Shaping a minibinder against a Sphingomonadales phasin

The surface this binder covers lies mainly on the helices of a phasin protein from Sphingomonadales, where methionine, leucine and alanine side chains sit among polar and charged neighbors. The binder is a helical miniprotein of 72 residues.

Target sequence: MLNERKRAAAPIAKSINEVEASLNATMKHMGELMSNIANARMAPGTRMPLTAGMDASEKLLDAATGVTQTYRTVVEAHADLAQDQADIGLKAVSWGDNHECPPMGDAEEQPAPQLRAV

Starting binder sequence: SKQLETLKKFLNSLPDPMLVQMLKGMVENPTYKELVREVAEDIVEAWKEEGDEEALKRFKNGEELIKFVREQ

Computed backbone of the complex, before any changes:
């Protein structure tokens, strides 16, 4: 029973981590896109009107706001899944499946080493 | 400009992981040089106000934060 629960939980954890990574990568691309638009407006020899790209930039900022809210919601869902796994004891089994005496001071007690440290 | 001020407010509202990724896309663009500097300083000032000594040990000022972003 426990190995079957671990087998089901591993694809879920991988998938939600991939979703979070994809949303962060989308924001990286949004920053690059905004930079490329700014460069095109400032480039010598491109006779751009002063308002060129203003409507698009506004929509892109709206889109980036939506990505941010999506990310926050996914992080909340991730926390709910982690709590569900802890409630059924899966958290302890996940680190100890191949160990006789797993360490109790693993990195999961510390703040995630994500971009928060920045 | 008004567009830069709106973008500044947005950047200051981002969760840290998204903020770093967005700054990474902007940090080499001269158009955003002042904006990136201002956002980085706002973040460090927020850490000072919160008393986040661990963050301040890692990044003493906005320039150190920007250097980190460039290295990512």
């Amino acid at each position: 029973m426990l190995n079957e629960r671990k087998r089901a939980a591993a694809p879920i954890a991988k998938s939600i981590n991939e979703v979070e990574a994809s949303l962060n990568a989308t924001m990286k691309h949004m920053g690059e896109l905004m930079s490329n638009i700014a460069n095109a407006r400032m480039a010598p020899g491109t006779r751009m009107p002063l308002t060129a790209g203003m409507d698009a930039s506004e929509k892109l900022l709206d889109a980036a706001t939506g990505v941010t809210q999506t990310y926050r919601t996914v992080v909340e869902a991730h926390a709910d899944l982690a709590q569900d796994q802890a409630d059924i004891g899966l958290k302890a089994v996940s680190w100890g499946d191949n160990h006789e005496c797993p360490p109790m001071g693993d990195a999961e007690e510390q703040p995630a080493p994500q971009l928060r440290a920045v | 400009s008004k567009q830069l001020e709106t973008l500044k407010k947005f950047l200051n509202s981002l969760p840290d992981p998204m903020l770093v990724q967005m700054l990474k896309g902007m940090v080499e663009n001269p158009t955003y040089k002042e904006l990136v500097r201002e956002v980085a300083e706002d973040i460090v000032e927020a850490w000072k106000e919160e008393g986040d000594e661990e963050a301040l040990k890692r990044f003493k000022n906005g320039e150190e934060l920007i250097k980190f972003v460039r290295e990512q």

Every structure here is modeled, so read each effect on binding as a prediction, not a measurement. Each variant is built on the template, the best design so far, and compared with it.

F10I: a worse binder, by prediction. In the template, Phe10 on the binder's first helix rests against the target's Met27, Leu61, Ala64 and Thr65. The variant cannot be placed with confidence, but a shorter, branched isoleucine probably fails to span this patch as the ring does.

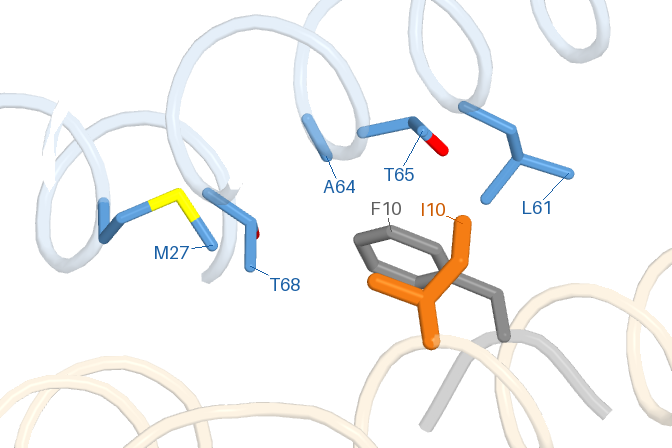
F10I beside target Met27, Leu61, Ala64 and Thr65, with the old side chain gray, the new one orange and target residues blue. In every panel, a dashed line is a polar contact in that particular model; the discussion ignores those that don't recur across predictions.

Of the template and the D16G/M22H variant, the better predicted binder is the template. On binder helix 2, Asp16 only grazes the target's tail, while Met22 lies against target Met30, Gly31 and Met34. No reliable pose emerges. Polar histidine may suit that greasy patch poorly, or glycine may loosen the helix; the effects cannot be separated.

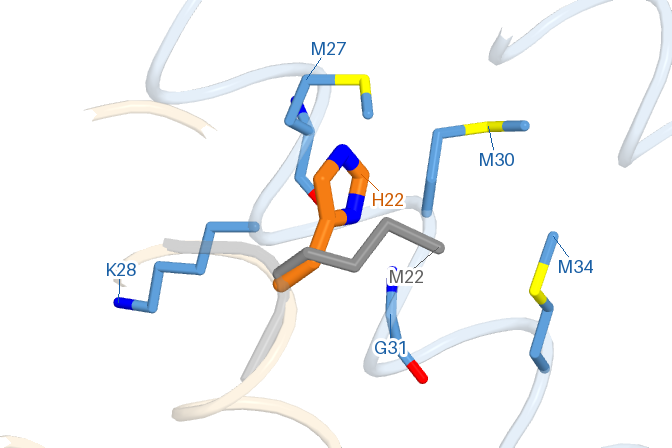
M22H, with the variant laid onto the template's pose, near target Met27, Met30, Gly31 and Met34.

Judged against the template, the N29Y variant's predicted hold is looser. Asn29, in a binder loop, hydrogen-bonds to target Asn39 and the backbone of target Ser35. The variant's placement is uncertain, but a bulky tyrosine is unlikely to reproduce the small amide's bonds.

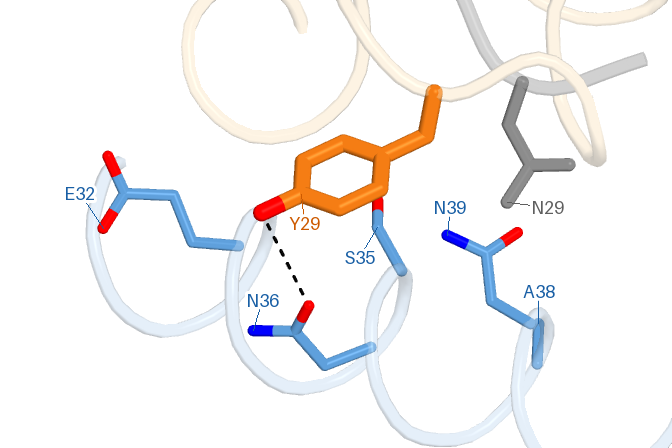
N29Y beside target Ser35, Ala38 and Asn39.

T31Y: a better binder in the model. Thr31 on binder helix 3 touches only target Ala38, whereas tyrosine also reaches target Met42, plausibly burying more nonpolar surface. Elsewhere the binder gains contacts with the target's tail and loses one with target Lys28. T31Y is carried forward.

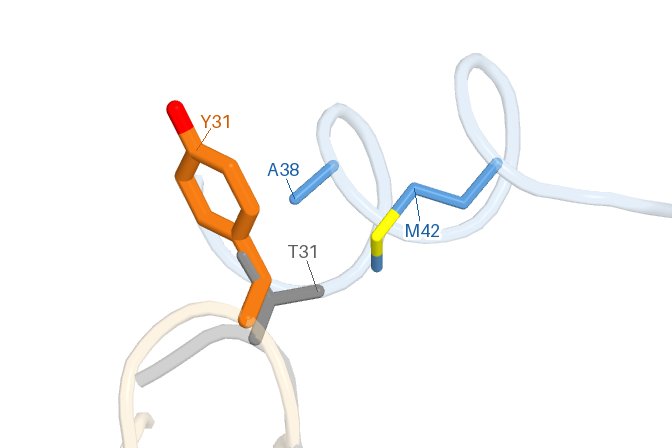
T31Y beside target Ala38 and Met42.

Between the template and the Q3F/T6K variant, the variant is expected to bind better. On binder helix 1, Gln3 touches target Met54 and hydrogen-bonds to its backbone; phenylalanine trades that bond for packing across target Met54, Ser57, Glu58 and Leu61. Binder position 6 gives up contact with target Leu61 for a salt bridge to target Glu58. Either change could supply the gain, and both join the template.

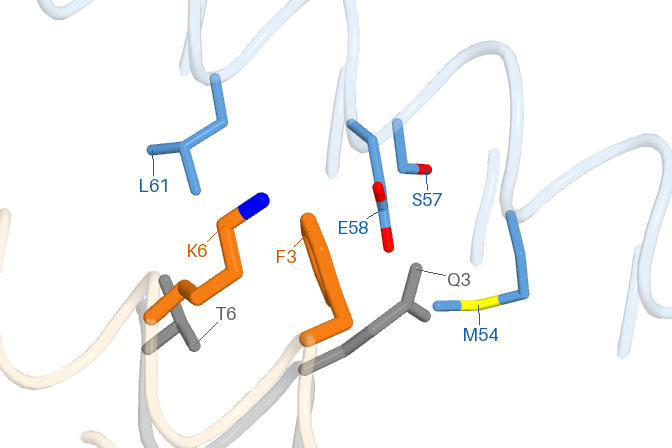
Q3F and T6K beside target Met54, Ser57, Glu58 and Leu61.

Against the template, the I43R variant's computed hold is firmer. Neither isoleucine nor arginine at this site on binder helix 3 touches the target consistently, and some contacts with the target's tail disappear elsewhere. The contacts do not explain the gain. I43R is kept.

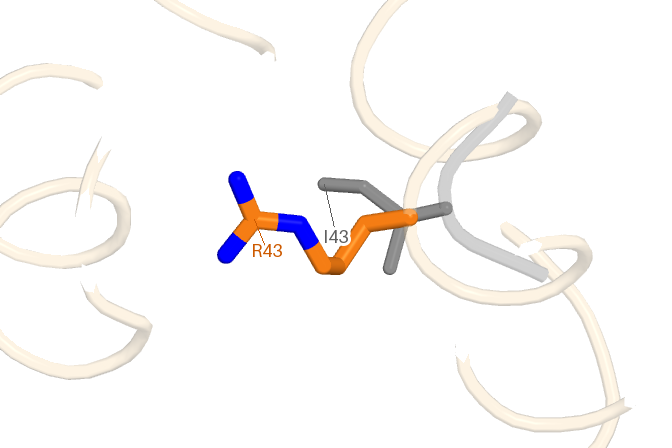
I43R, with no target residue close enough to be drawn.

D16K with G25T: a far worse predicted binder. On binder helix 2, Lys16 picks up a contact with target Leu115. Thr25 keeps glycine's backbone hydrogen bond to target Ser35 and adds a side chain against target Lys28, Gly31 and Glu32. Meanwhile binder Leu7, Leu14 and Met18 each lose an interaction, suggesting that the added bulk props the helices apart, though Lys16 may contribute.

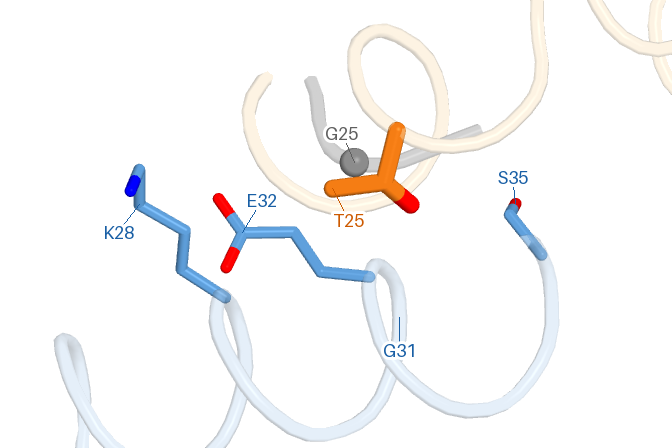
G25T beside target Lys28, Gly31, Glu32 and Ser35.

Of the template and the F3V/F10Y variant, the template is predicted to bind far better. Binder Val3 merely brushes target Met54 and Ser57, giving up the ring's broad coverage. Binder Tyr10 retains phenylalanine's packing and adds hydrogen bonds to target Thr68 and the backbone of target Ala64, while binder Met22 loses target Met34. Lost packing or the cost of burying a hydroxyl may outweigh the new bonds.

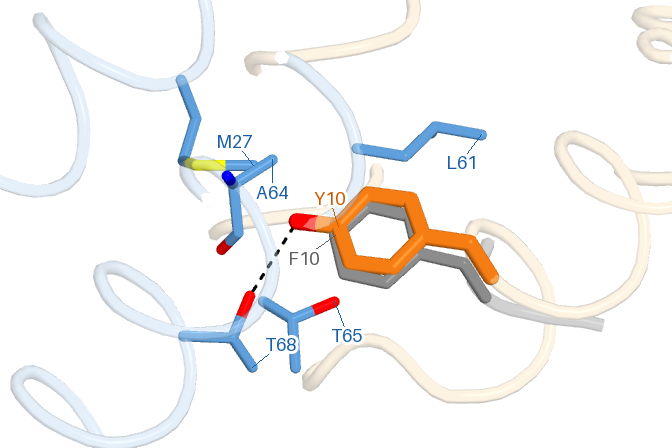
F10Y among target Met27, Leu61, Ala64, Thr65 and Thr68.

Compared with the template, the G25D/W47F variant has a looser modeled hold. Binder Asp25 loses the backbone bond to target Ser35 and sets a negative charge beside target Glu32, which likely repels it. Phe47 on binder helix 3 touches target Leu115, where tryptophan has no lasting contact, but binder Leu7 and Leu14 lose packing.

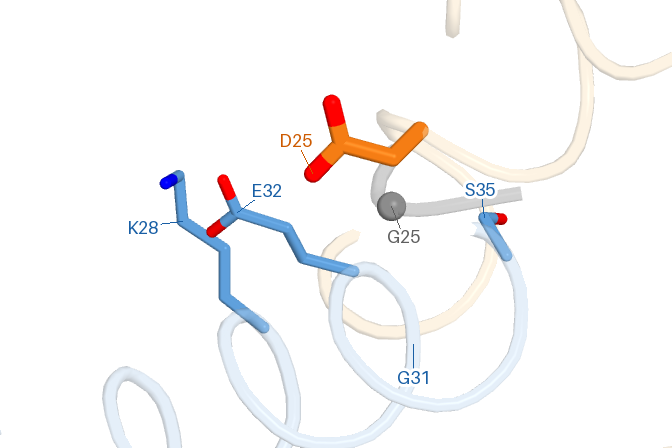
G25D beside target Lys28, Gly31, Glu32 and Ser35.

G25K: a far worse binder, as computed. The binder adopts a different pose, in which Lys25 leaves target Ser35 to lie against target Glu58 and Leu61 and pair with target Asp62. This lone substitution suggests that the original pose has no room for a long side chain here. A new salt bridge means little if the binder must move to form it.

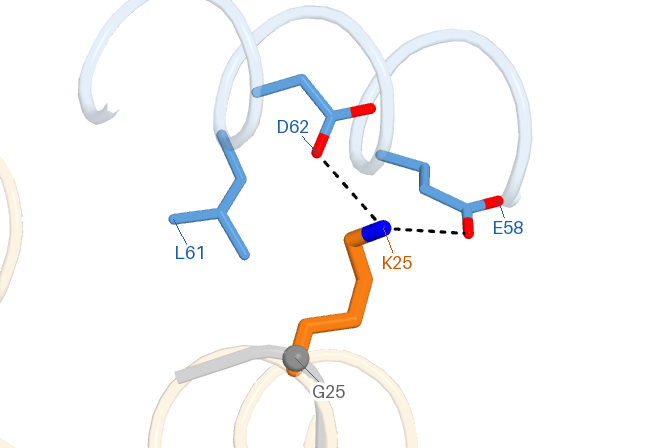
G25K, with the old binder laid onto the new pose, near target Glu58, Leu61 and Asp62.

Between the template and the V20K/G25T variant, the better predicted binder is the template, by a wide margin. On binder helix 2, Val20 skims target Leu115, and lysine finds no steady partner. Thr25 again presses on target Lys28, Gly31 and Glu32, as interactions with target Met34 and Asn24 drop away. Threonine is common to two large losses, which points to crowding at this position.

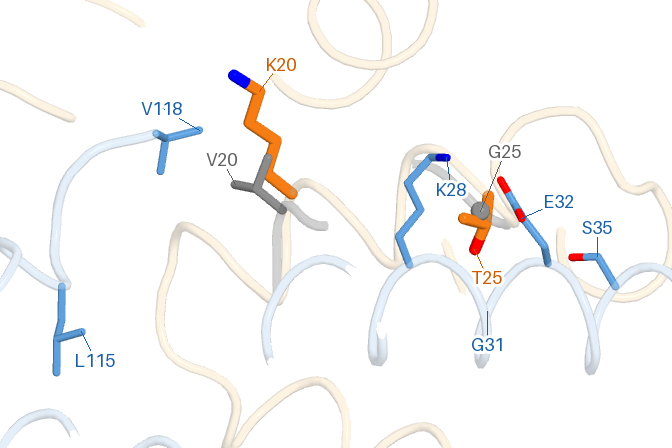
G25T and V20K with target Lys28, Gly31, Glu32, Ser35 and Leu115.

Judged against the template, the P17W variant's expected hold is looser. Pro17, near the start of binder helix 2, touches target Ala117; tryptophan instead meets target Asn24, Pro113 and Leu115. Neighboring binder Met18 loses its backbone hydrogen bond to target Asn24, so the large ring may disturb how this end of the helix sits.

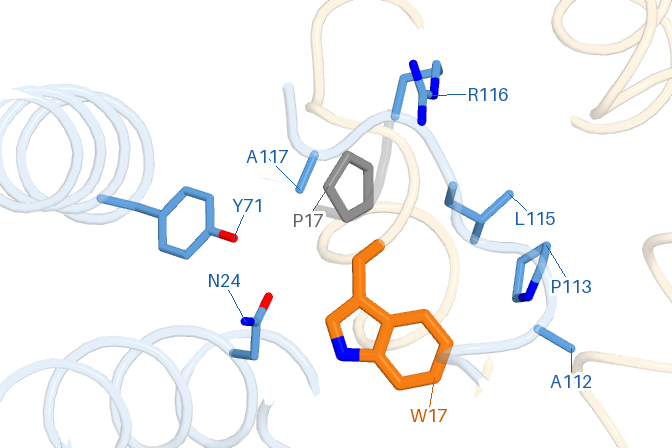
P17W near target Asn24, Tyr71, Pro113, Leu115 and Ala117.

M26L with P30T: a better predicted binder. Leu26 on binder helix 2 lies against target Gly31 just as methionine does, and position 30 on binder helix 3 has no stable target contact before or after. Binder Tyr32 even loses its hydrogen bond to the backbone of target Met34. The contacts leave the improvement unexplained, and both substitutions enter the template.

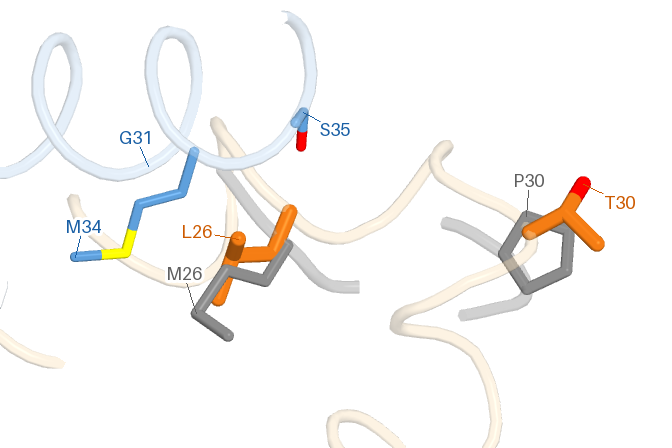
M26L and P30T with target Gly31, Met34 and Ser35.

Of the template and the D16A variant, neither is the clearly better binder in the model. Binder Ala16 touches target Leu115, whereas aspartate has no regular partner. That small contact with the tail apparently adds little, and the template keeps Asp16.

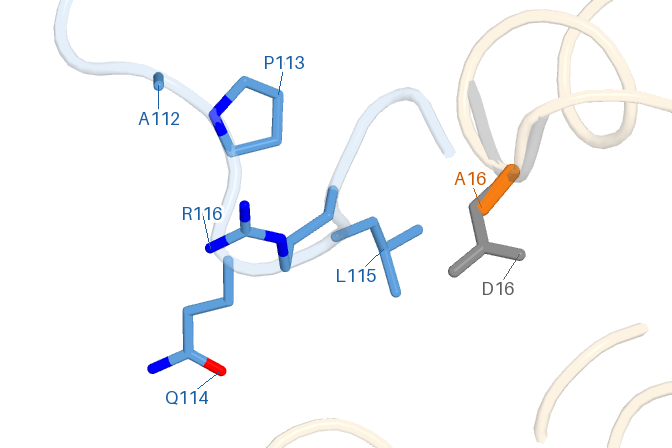
D16A near target Pro113, Gln114, Leu115 and Arg116.

Next to the template, the K6R/L26H variant's predicted hold is far looser. Binder Arg6 keeps the salt bridge to target Glu58, adds one to target Asp62 and touches target Leu61. Binder His26 still meets target Gly31, and now also touches target Met34 and hydrogen-bonds to target Ser35. However, binder Leu7 loses its contact with target Met34. Burying a polar ring may be costly, but neither substitution is tested alone.

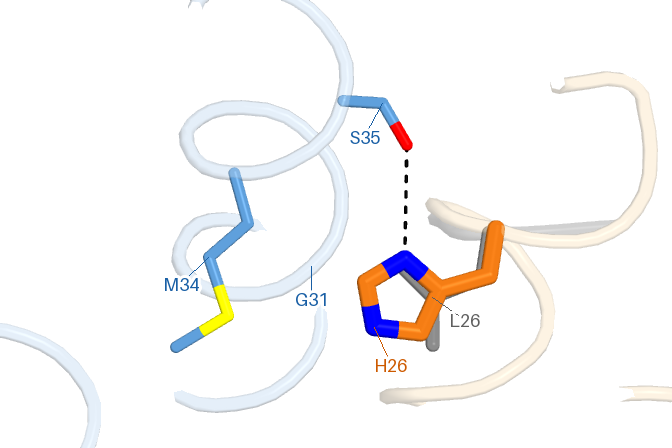
L26H beside target Gly31, Met34 and Ser35.

M18Q with G25K: a far worse binder, by prediction. Met18 on binder helix 2 nestles among target Leu23, Asn24, Met27, Thr68 and Tyr71; glutamine offers only a hydrogen bond to that asparagine. Binder Lys25 exchanges the backbone bond to target Ser35 for a salt bridge with target Glu32. The pose shifts, and binder Leu14, Lys24 and Asn29 lose contacts. Lost nonpolar packing and crowding probably both contribute.

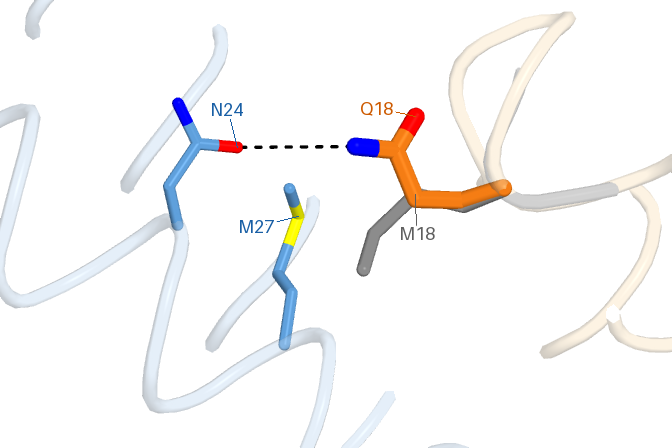
M18Q, with the old binder laid onto the new pose, beside target Asn24 and Met27.

The best design overall carries Q3F, T6K, M26L, P30T, T31Y and I43R. Its interface is modeled with confidence, and it is predicted to bind far better than the start.

Final binder sequence: SKFLEKLKKFLNSLPDPMLVQMLKGLVENTYYKELVREVAEDRVEAWKEEGDEEALKRFKNGEELIKFVREQ

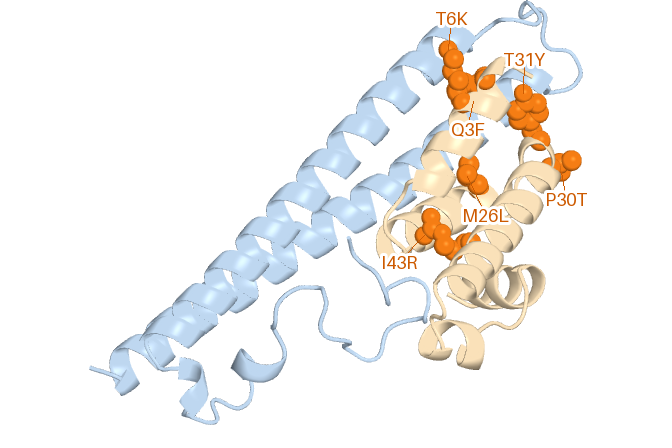
The final complex, with the target pale blue, the binder pale orange and side chains that differ from the start as orange spheres.

For this target, the predictions favor a nonpolar binder face: Phe10, Met18 and Met22 around target Met27, with leucine rather than histidine at binder position 26. They favor extending that face with aromatic rings, Tyr31 toward target Met42 and Phe3 toward target Met54, the latter alongside a Lys6 that pairs with target Glu58. Near target Ser35, they prefer the binder's tiny Gly25 and hydrogen-bonding Asn29. Binder Arg43 and Thr30 belong to the favored design without steady target contacts.

The predictions argue against adding a side chain at binder position 25, placing a bulky ring at 17 or 29, and making the central nonpolar residues smaller or more polar. Extra hydrogen bonds, salt bridges and contacts with the target's tail bring no predicted gain in variants that disturb the packing between the helices.